The surface this nanobody covers is a patch of helices and adjoining loops on a helix-hairpin-helix DNA-binding motif class 1 domain-containing protein from an Acidobacteriota bacterium.

The target sequence: MDNLSIARLFANIGDLLELKGENTFKIRAYRAAADIIGHASEPFAELNTEELLAIPGIGKAIAEKIREIAETGRLTFHQKLLGEFPTTILDLLHLQGVGPKTVALLYQGLGLGSIDELEIAATEGRLSSLPGLGPKKEQLILTAVARHRQGEGRPLRRTAT

The starting nanobody: QVQLQESGGGLVQAGGSLRLSCKASGITVSNALMTWYRQAPGKERELVALIFTFGKTDTVDSVKGRFTISRDNVQNTVYLEMNNLKPEDTAVYYCNARVARRGGNYWGQGTQVTVSS

In silico complex, binder last:
């Protein structure tokens, strides 16, 4: 697994932990690791534990997880975390301008676990009924979905007229 | 059927404290997005605080540090502890529950809080 894939995996862990309301220091550790790995020239999957621990910002827990990824091609901690949510939840977390708090509101408040469900609900104006999510943020979410649809190579679906 | 019953409102002097309760039946509060709203006379209903199913809370800036939302899963009750109350906190306070995947959106009848100067 290359550095970019490892970095994305740790960034996703950070986002899922934030979605769960985990400890801020724990969230920062995964996000910092993702940043370090994503900007590194050395292949992190080829570094041993001692070499990993020598890197500023890489602690024991992160180094062990990097070694698991390198040896097995997957991370048990990440798989367990994903199992707590619909498989499409990361699509919502990756929408530009849509953060983990907003995804938590969408998921817990309306049961929205996919971009298709989100688009329908937003087009129907249902998001603005959620606590702290007004019409302005609903419109920003519609824009983010439209942007995502363009990136999927699909014909652009226009819902505003 | 789902019912939310607020209690604990009343008249209190500025600087005082109240604890509101929202007793739920027909749902489990730990499985719902639980929210306190308030509505002052002539104003729109506004968010006060919420608690996610996983226990994380969020509180609006105007009451942050003074109000705390909490949950008792054994009593199936959500609380709003209100400290250092101000006349501008005078409103009817409503409990709301949203249950994911069923689209459930339930409101209590509200409890009056009046803060005298």
């Amino acid at each position: 697994m290359d550095n970019l894939s490892i970095a994305r995996l740790f960034a996703n862990i950070g986002d899922l932990l934030e979605l769960k309301g985990e400890n801020t220091f724990k969230i920062r550790a995964y996000r910092a690791a993702a940043d370090i790995i994503g900007h590194a020239s050395e292949p992190f999957a080829e570094l041993n534990t001692e070499e990993l621990l020598a890197i500023p910002g890489i602690g024991k827990a992160i180094a062990e997880k990097i070694r698991e990824i390198a040896e097995t091609g997957r991370l048990t901690f990440h798989q367990k975390l994903l199992g707590e949510f619909p498989t499409t939840i990361l699509d919502l977390l990756h929408l530009q301008g849509v953060g983990p708090k907003t995804v938590a509101l969408l998921y817990q408040g309306l049961g929205l676990g996919s971009i298709d469900e989100l688009e329908i609900a937003a087009t129907e104006g249902r998001l603005s009924s959620l606590p702290g999510l007004g019409p302005k943020k609903e419109q920003l979410i519609l824009t983010a979905v439209a942007r995502h649809r363009q990136g999927e190579g699909r014909p652009l679906r226009r819902t505003a007229t | 059927q789902v019912q939310l019953q607020e209690s604990g409102g009343g008249l209190v002097q500025a600087g005082g404290s109240l604890r509101l309760s929202c007793k739920a039946s027909g749902i489990t509060v730990s499985n719902a997005l639980m929210t306190w709203y308030r509505q002052a006379p002539g104003k729109e209903r506004e968010l006060v605080a919420l608690i996610f199913t996983f226990g994380k809370t969020d509180t609006v800036d105007s009451v942050k540090g003074r109000f705390t939302i909490s949950r008792d899963n054994v009593q199936n009750t959500v609380y709003l502890e209100m400290n250092n109350l101000k006349p501008e906190d005078t409103a009817v306070y409503y409990c709301n529950a949203r249950v994911a995947r069923r689209g459930g959106n339930y409101w209590g009848q509200g409890t009056q809080v009046t803060v005298s100067s």

Residues are numbered sequentially along each chain, without an antibody scheme. At the outset, the binder's CDR2 lies against the target helix bearing Ala104, Leu105 and Gln108, and reaches the turn at Lys20 and Gly21. CDR3 approaches target Ser129, while CDR1, CDR2 and framework side chains gather around target Pro131. Every structure and binding effect here is a computed estimate, which only experiments could confirm.

## Round 1: Position 56

With Lys56Asn in CDR2, predicted affinity rises. Both side chains touch target Gly21, and binder Phe54 loses its contact with target Gln108, so the contacts offer no clear explanation. Removing a positive charge near target Lys20 may help. Asn56 enters the working design.

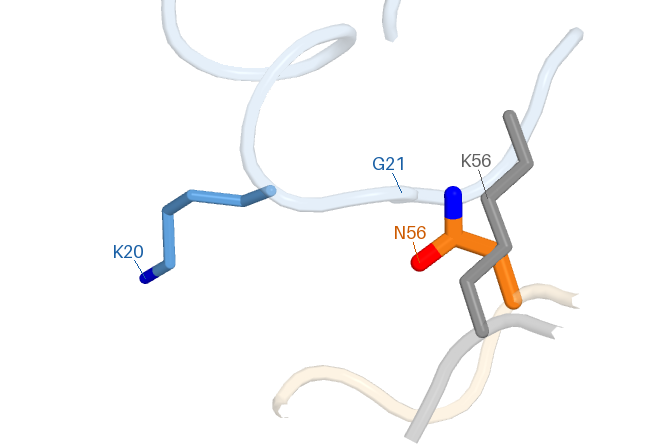
Lys56Asn beside target Lys20 and Gly21, with the old side chain gray, the new one orange and target residues blue. Each close-up shows one of several predicted models, with close polar atoms joined by dashes; some don't hold up in repeat predictions, and the text doesn't count them.

## Round 2: Position 53

Thr53Val weakens the modelled interaction. This CDR2 threonine hydrogen-bonds to target Gln108 through both backbone and side chain. Valine has a similar shape and keeps the backbone bond, but lacks the hydroxyl, which probably explains the cost here. Thr53 stays.

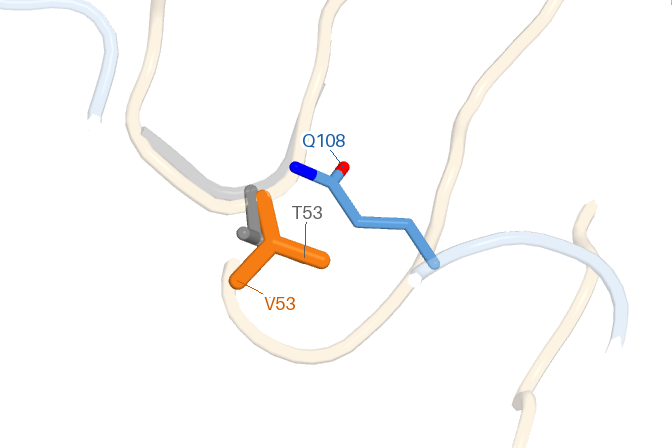
Thr53Val next to target Gln108.

## Round 3: Positions 50 and 52

The Leu50Tyr/Phe52Leu variant is expected to be a stronger binder. In CDR2, Tyr50 keeps the contact with target Pro131 and extends to Leu105, while Leu52 still covers Ala104, Leu105 and Gln108 but leaves Lys101. Binder Phe54 gains contact with target Tyr107 and a backbone hydrogen bond to Gln108, though binder Arg98 loses its bond to the Ser129 backbone.

The larger and smaller side chains may complement each other. Both carry forward.

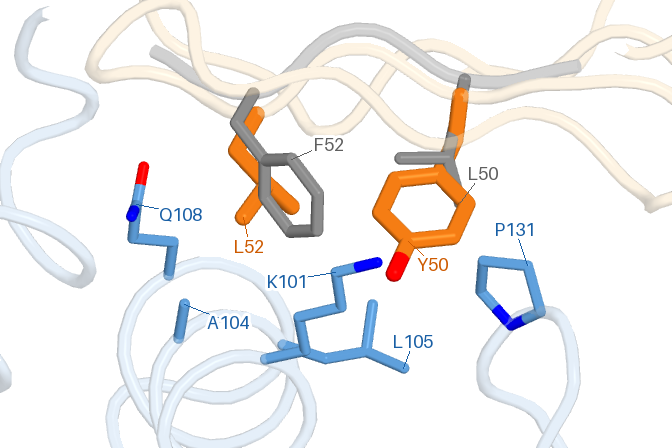
Leu50Tyr/Phe52Leu with target Lys101, Ala104, Leu105, Gln108 and Pro131.

## Round 4: Position 50

Predicted affinity falls sharply with Tyr50Gln. Glutamine only grazes target Leu105 and Pro131, where the ring rested, and binder Thr35 also loses Pro131. In this setting, a slim polar side chain seems to leave a nonpolar patch poorly covered. Tyr50 remains.

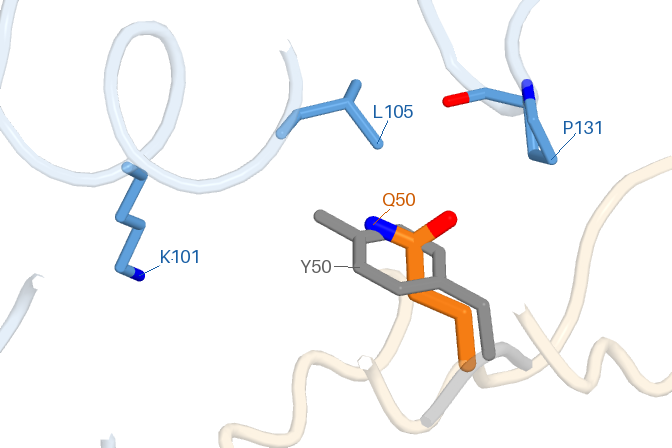
Tyr50Gln near target Lys101, Leu105 and Pro131.

## Round 5: Positions 50 and 53

Combining Tyr50Gln/Thr53Val makes the modelled interaction much weaker. No reliable binding position emerges, so new contacts cannot be read. The pair removes the ring against target Pro131 and the hydroxyl bonded to Gln108, each already costly on its own, and is dropped.

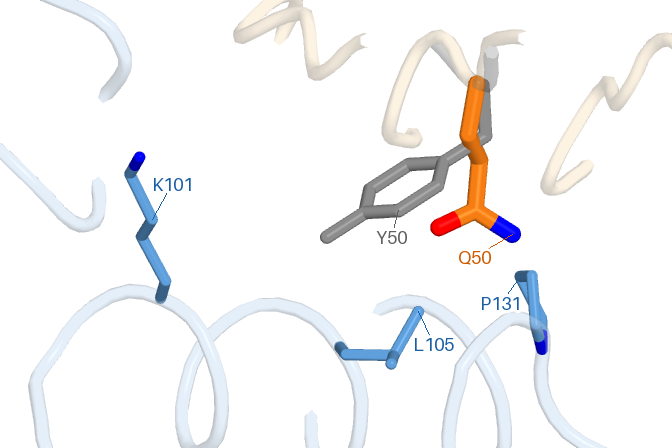
Tyr50Gln, overlaid on the earlier pose, with target Lys101, Leu105 and Pro131.

## Round 6: Positions 31 and 53

Asn31Asp/Thr53Val leaves predicted affinity about level. Position 31 in CDR1 makes no lasting target contact as either residue, and Val53 again keeps only the backbone bond to target Gln108. The contacts do not explain why losing the hydroxyl is tolerated this time. Neither substitution is kept.

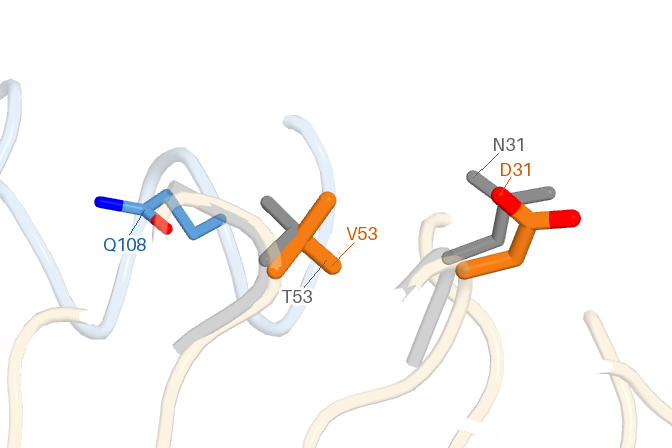
Asn31Asp/Thr53Val, with target Gln108.

## Round 7: Positions 35 and 101

Thr35Leu/Arg101His is expected to be a far weaker binder, and its placement is uncertain. In the working design, Thr35 of CDR1 touches target Pro131, and Arg101 of CDR3 lies against target Gly111, hydrogen-bonding to its backbone. Leucine may crowd the proline, or histidine may fall short of the glycine. Both are discarded.

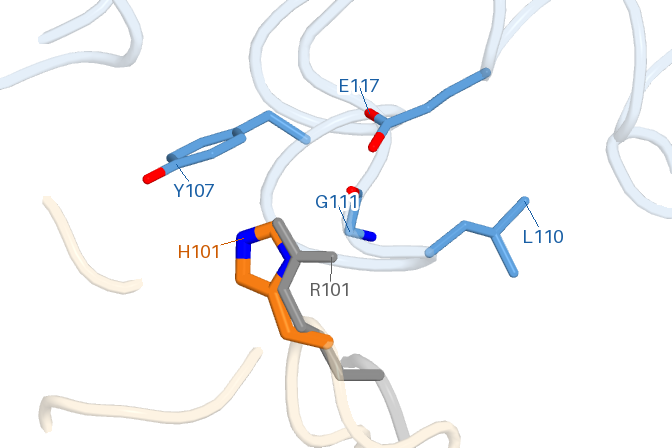
Binder Arg101His near target Tyr107, Leu110, Gly111 and Glu117.

## Round 8: Positions 33, 52 and 53

After Leu33Val/Leu52Phe/Thr53Ser, predicted affinity falls steeply, with no dependable model of the complex. The substitutions shorten a CDR1 side chain touching target Leu105, Gly109 and Pro131, enlarge one against the helix, and alter a partner of Gln108. Their effects cannot be separated, and none is retained.

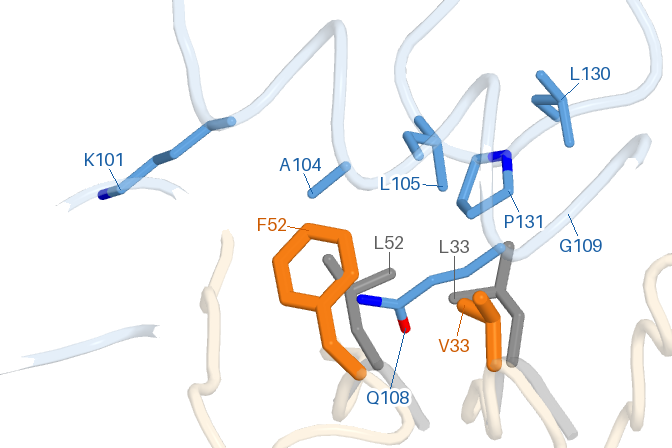
Leu33Val and Leu52Phe with target Lys101, Ala104, Leu105, Gln108, Gly109, Leu130 and Pro131.

## Round 9: Positions 50 and 100

The modelled interaction gets much weaker with Tyr50Leu/Ala100Pro. Leu50 still meets target Pro131 but no longer Leu105. In CDR3, Pro100 touches target Gly109 where alanine touched Leu110. Lost coverage, a stiffer loop or both could be responsible, and the working design stands.

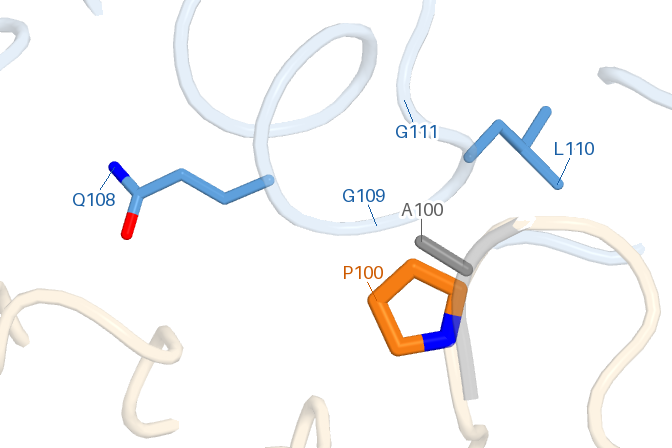
Ala100Pro beside target Gln108, Gly109, Leu110 and Gly111.

## Round 10: Positions 53 and 102

With Thr53Val/Arg102Lys, predicted affinity hardly moves. Valine again gives up the side-chain bond to target Gln108, while CDR3 position 102 stays positive and makes no persistent contact. The hydroxyl's value seems to depend on the surrounding sequence. The pair is not adopted.

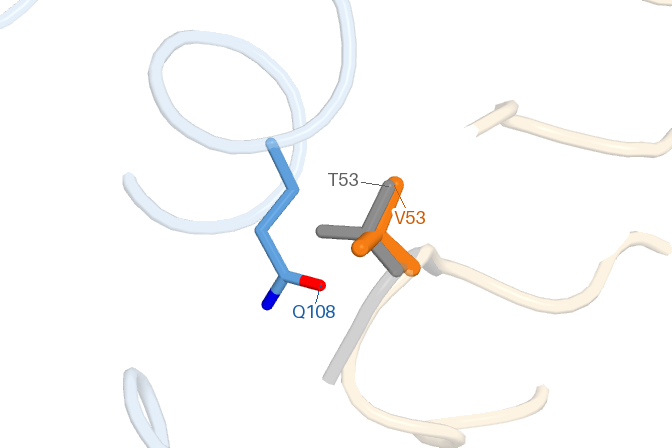
Thr53Val against target Gln108.

## Round 11: Position 52

Leu52Lys is expected to bind far more weakly, and the model cannot place it with confidence. Leucine covers target Ala104, Leu105 and Gln108. Lysine would bring a charge onto this largely nonpolar surface, close to target Lys101, which likely accounts for the loss. Leu52 stays.

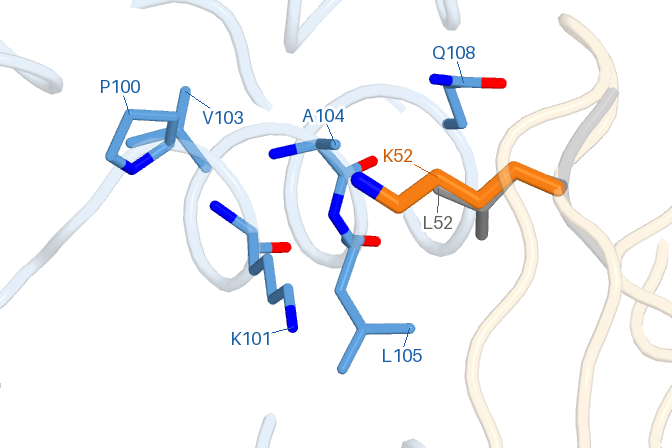
Leu52Lys, overlaid on the earlier pose, with target Pro100, Lys101, Val103, Ala104, Leu105 and Gln108.

## Round 12: Positions 52, 54 and 56

For Leu52Lys/Phe54Tyr/Asn56Thr, predicted affinity falls a long way, again without a trustworthy pose. Beforehand, binder Phe54 touches target Lys20, Tyr107 and Gln108, and Asn56 hydrogen-bonds to the backbone of target Glu18. Lys52 alone could account for the result, so we learn little about its companions. All are set aside.

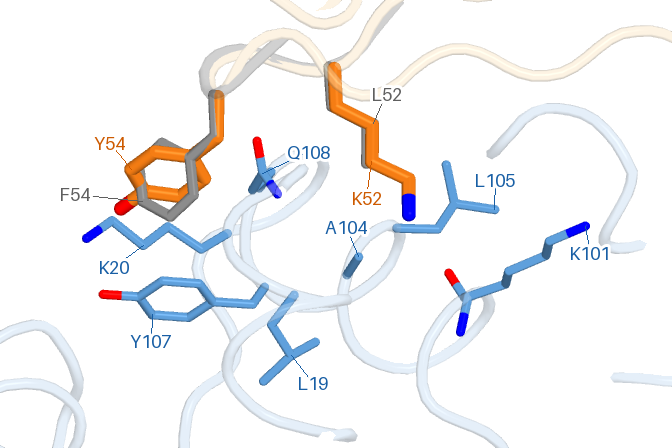
Leu52Lys and Phe54Tyr, overlaid on the earlier pose, with target Leu19, Lys20, Lys101, Ala104, Leu105, Tyr107 and Gln108.

## Round 13: Position 50

Tyr50Met greatly weakens the modelled interaction. Methionine reaches target Pro131 but misses Leu105. Binder Leu52 also loses Leu105, and Asn56 its bond to target Glu18. Nonpolar character alone appears insufficient here, and the broad ring may also support its neighbours. Tyr50 is retained.

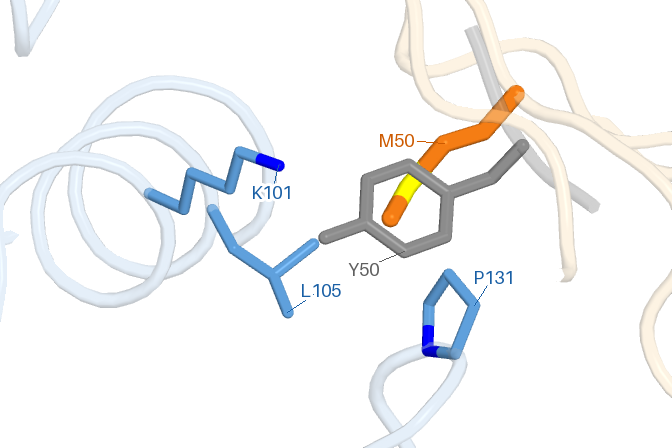
Tyr50Met near target Lys101, Leu105 and Pro131.

## Round 14: Positions 52 and 56

Leu52Phe/Asn56Phe is expected to be a weaker binder. Both rings touch target Lys101, but position 56 gives up Gly21 and the Glu18 bond. Binder Phe54 loses target Tyr107 and its backbone bond to Gln108, suggesting that the added bulk shifts CDR2. Neither ring is kept.

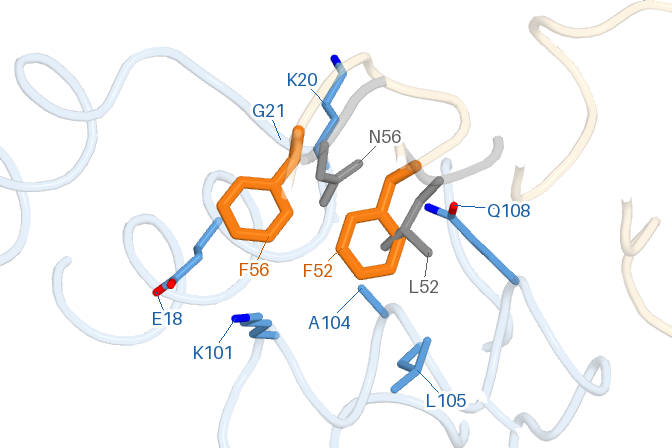
Leu52Phe/Asn56Phe with target Glu18, Lys20, Gly21, Lys101, Ala104, Leu105 and Gln108.

## Round 15: Position 54

With Phe54His, predicted affinity falls markedly. Histidine stays by target Lys20 and touches Gly21, but loses Tyr107 and Gln108, including the backbone bond. Binder Asn56 loses its Glu18 bond too. The smaller, more polar ring seems unable to span this site, so Phe54 remains.

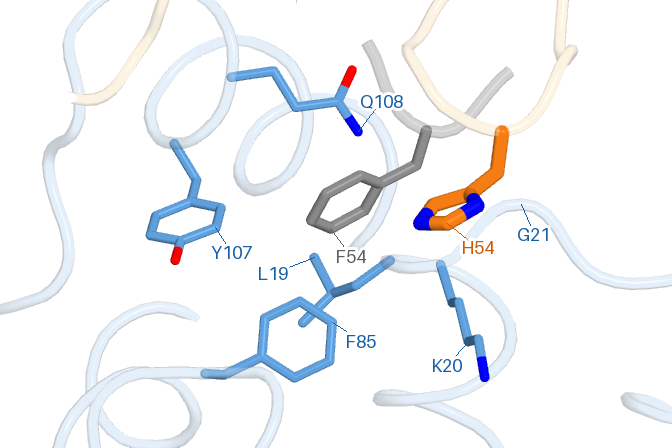
Phe54His among target Leu19, Lys20, Gly21, Phe85, Tyr107 and Gln108.

## Round 16: Positions 50, 98 and 102

Tyr50Gln/Arg98Phe/Arg102Lys strengthens the modelled interaction. In CDR3, Arg98 offered a hydrogen bond to target Ser129, whereas phenylalanine nestles against Gly109, Leu110, Ser129, Leu130 and Pro131. Gln50 now hydrogen-bonds to the Pro131 backbone, and Lys102 has no stable contact. Binder Arg101 and Asn105 gain bonds to the backbones of target Gly109 and Ser129, respectively.

Glutamine was costly alone, so perhaps the new ring takes over covering Pro131, freeing position 50 for a polar role. The substitutions are not separated here, and all join the working design.

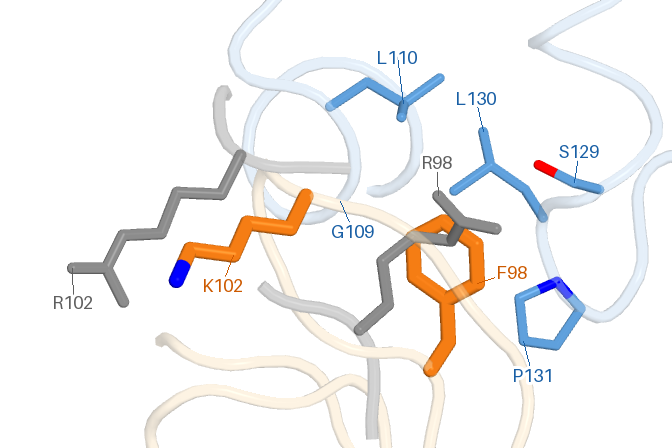
Arg98Phe and Arg102Lys with target Gly109, Leu110, Ser129, Leu130 and Pro131.

## Round 17: Position 98

Predicted affinity falls with Phe98Leu. Of the ring's target contacts, leucine keeps only Leu130, and the hydrogen bonds from binder Gln50 and Asn105 disappear. This suggests that the broad ring both fills the site and steadies nearby polar contacts. Phe98 stays.

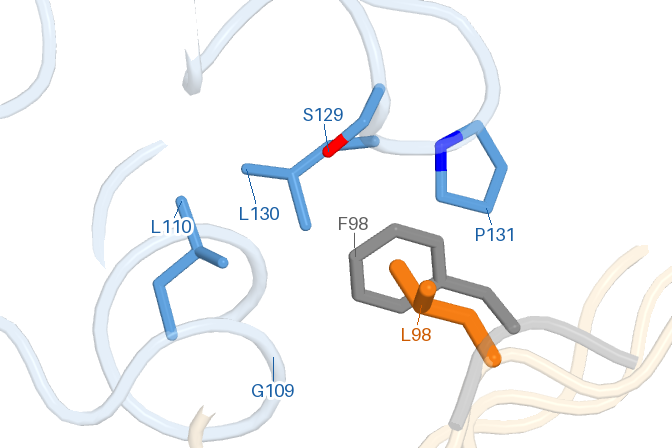
Phe98Leu with target Gly109, Leu110, Ser129, Leu130 and Pro131.

## Round 18: Position 100

The Ala100Met variant is expected to be a weaker binder. Alanine only brushes target Gln108 and Gly109, while methionine reaches Leu110. However, binder Arg101 loses its Gly109 backbone bond and Gly111 contact, and Leu33 loses target Pro131. The longer side chain probably displaces CDR3, and Ala100 is kept.

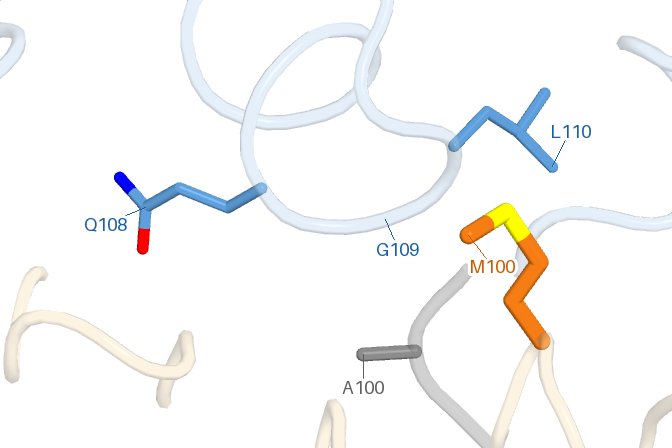
Ala100Met beside target Gln108, Gly109 and Leu110.

## What this target wants

The best design overall comes from round 16 and carries Leu50Gln/Phe52Leu/Lys56Asn/Arg98Phe/Arg102Lys relative to the start. It is expected to be a far stronger binder, and its interface is modelled with confidence.

Its sequence: QVQLQESGGGLVQAGGSLRLSCKASGITVSNALMTWYRQAPGKERELVAQILTFGNTDTVDSVKGRFTISRDNVQNTVYLEMNNLKPEDTAVYYCNAFVARKGGNYWGQGTQVTVSS

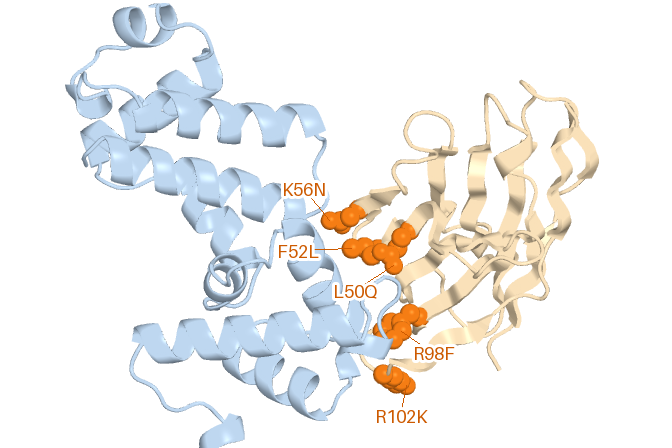
The final complex, with the target pale blue, the binder pale orange and side chains that differ from the start as orange spheres.

The predictions favor an aromatic ring against the target's Pro131 region. Binder Phe98 supplies one, supported by Leu33 and Thr35. With arginine at 98, position 50 does best as tyrosine, and glutamine succeeds there only in the design that includes Phe98.

In CDR2, they favor leucine at 52 over target Ala104 and Leu105, and phenylalanine at 54 between target Lys20 and Tyr107. Small polar residues complete the fit: Thr53 and Asn56 hydrogen-bond to target Gln108, and Asn56 also to the Glu18 backbone, although the threonine hydroxyl is sometimes dispensable. Binder Asp58 forms a salt bridge with target Lys101, though no round tests it. In CDR3, a small residue at 100 seems to let Arg101 bond to the target backbone.

The predictions argue against lysine at 52, histidine at 54, paired phenylalanines at 52 and 56, leucine in place of Phe98, and methionine at 100.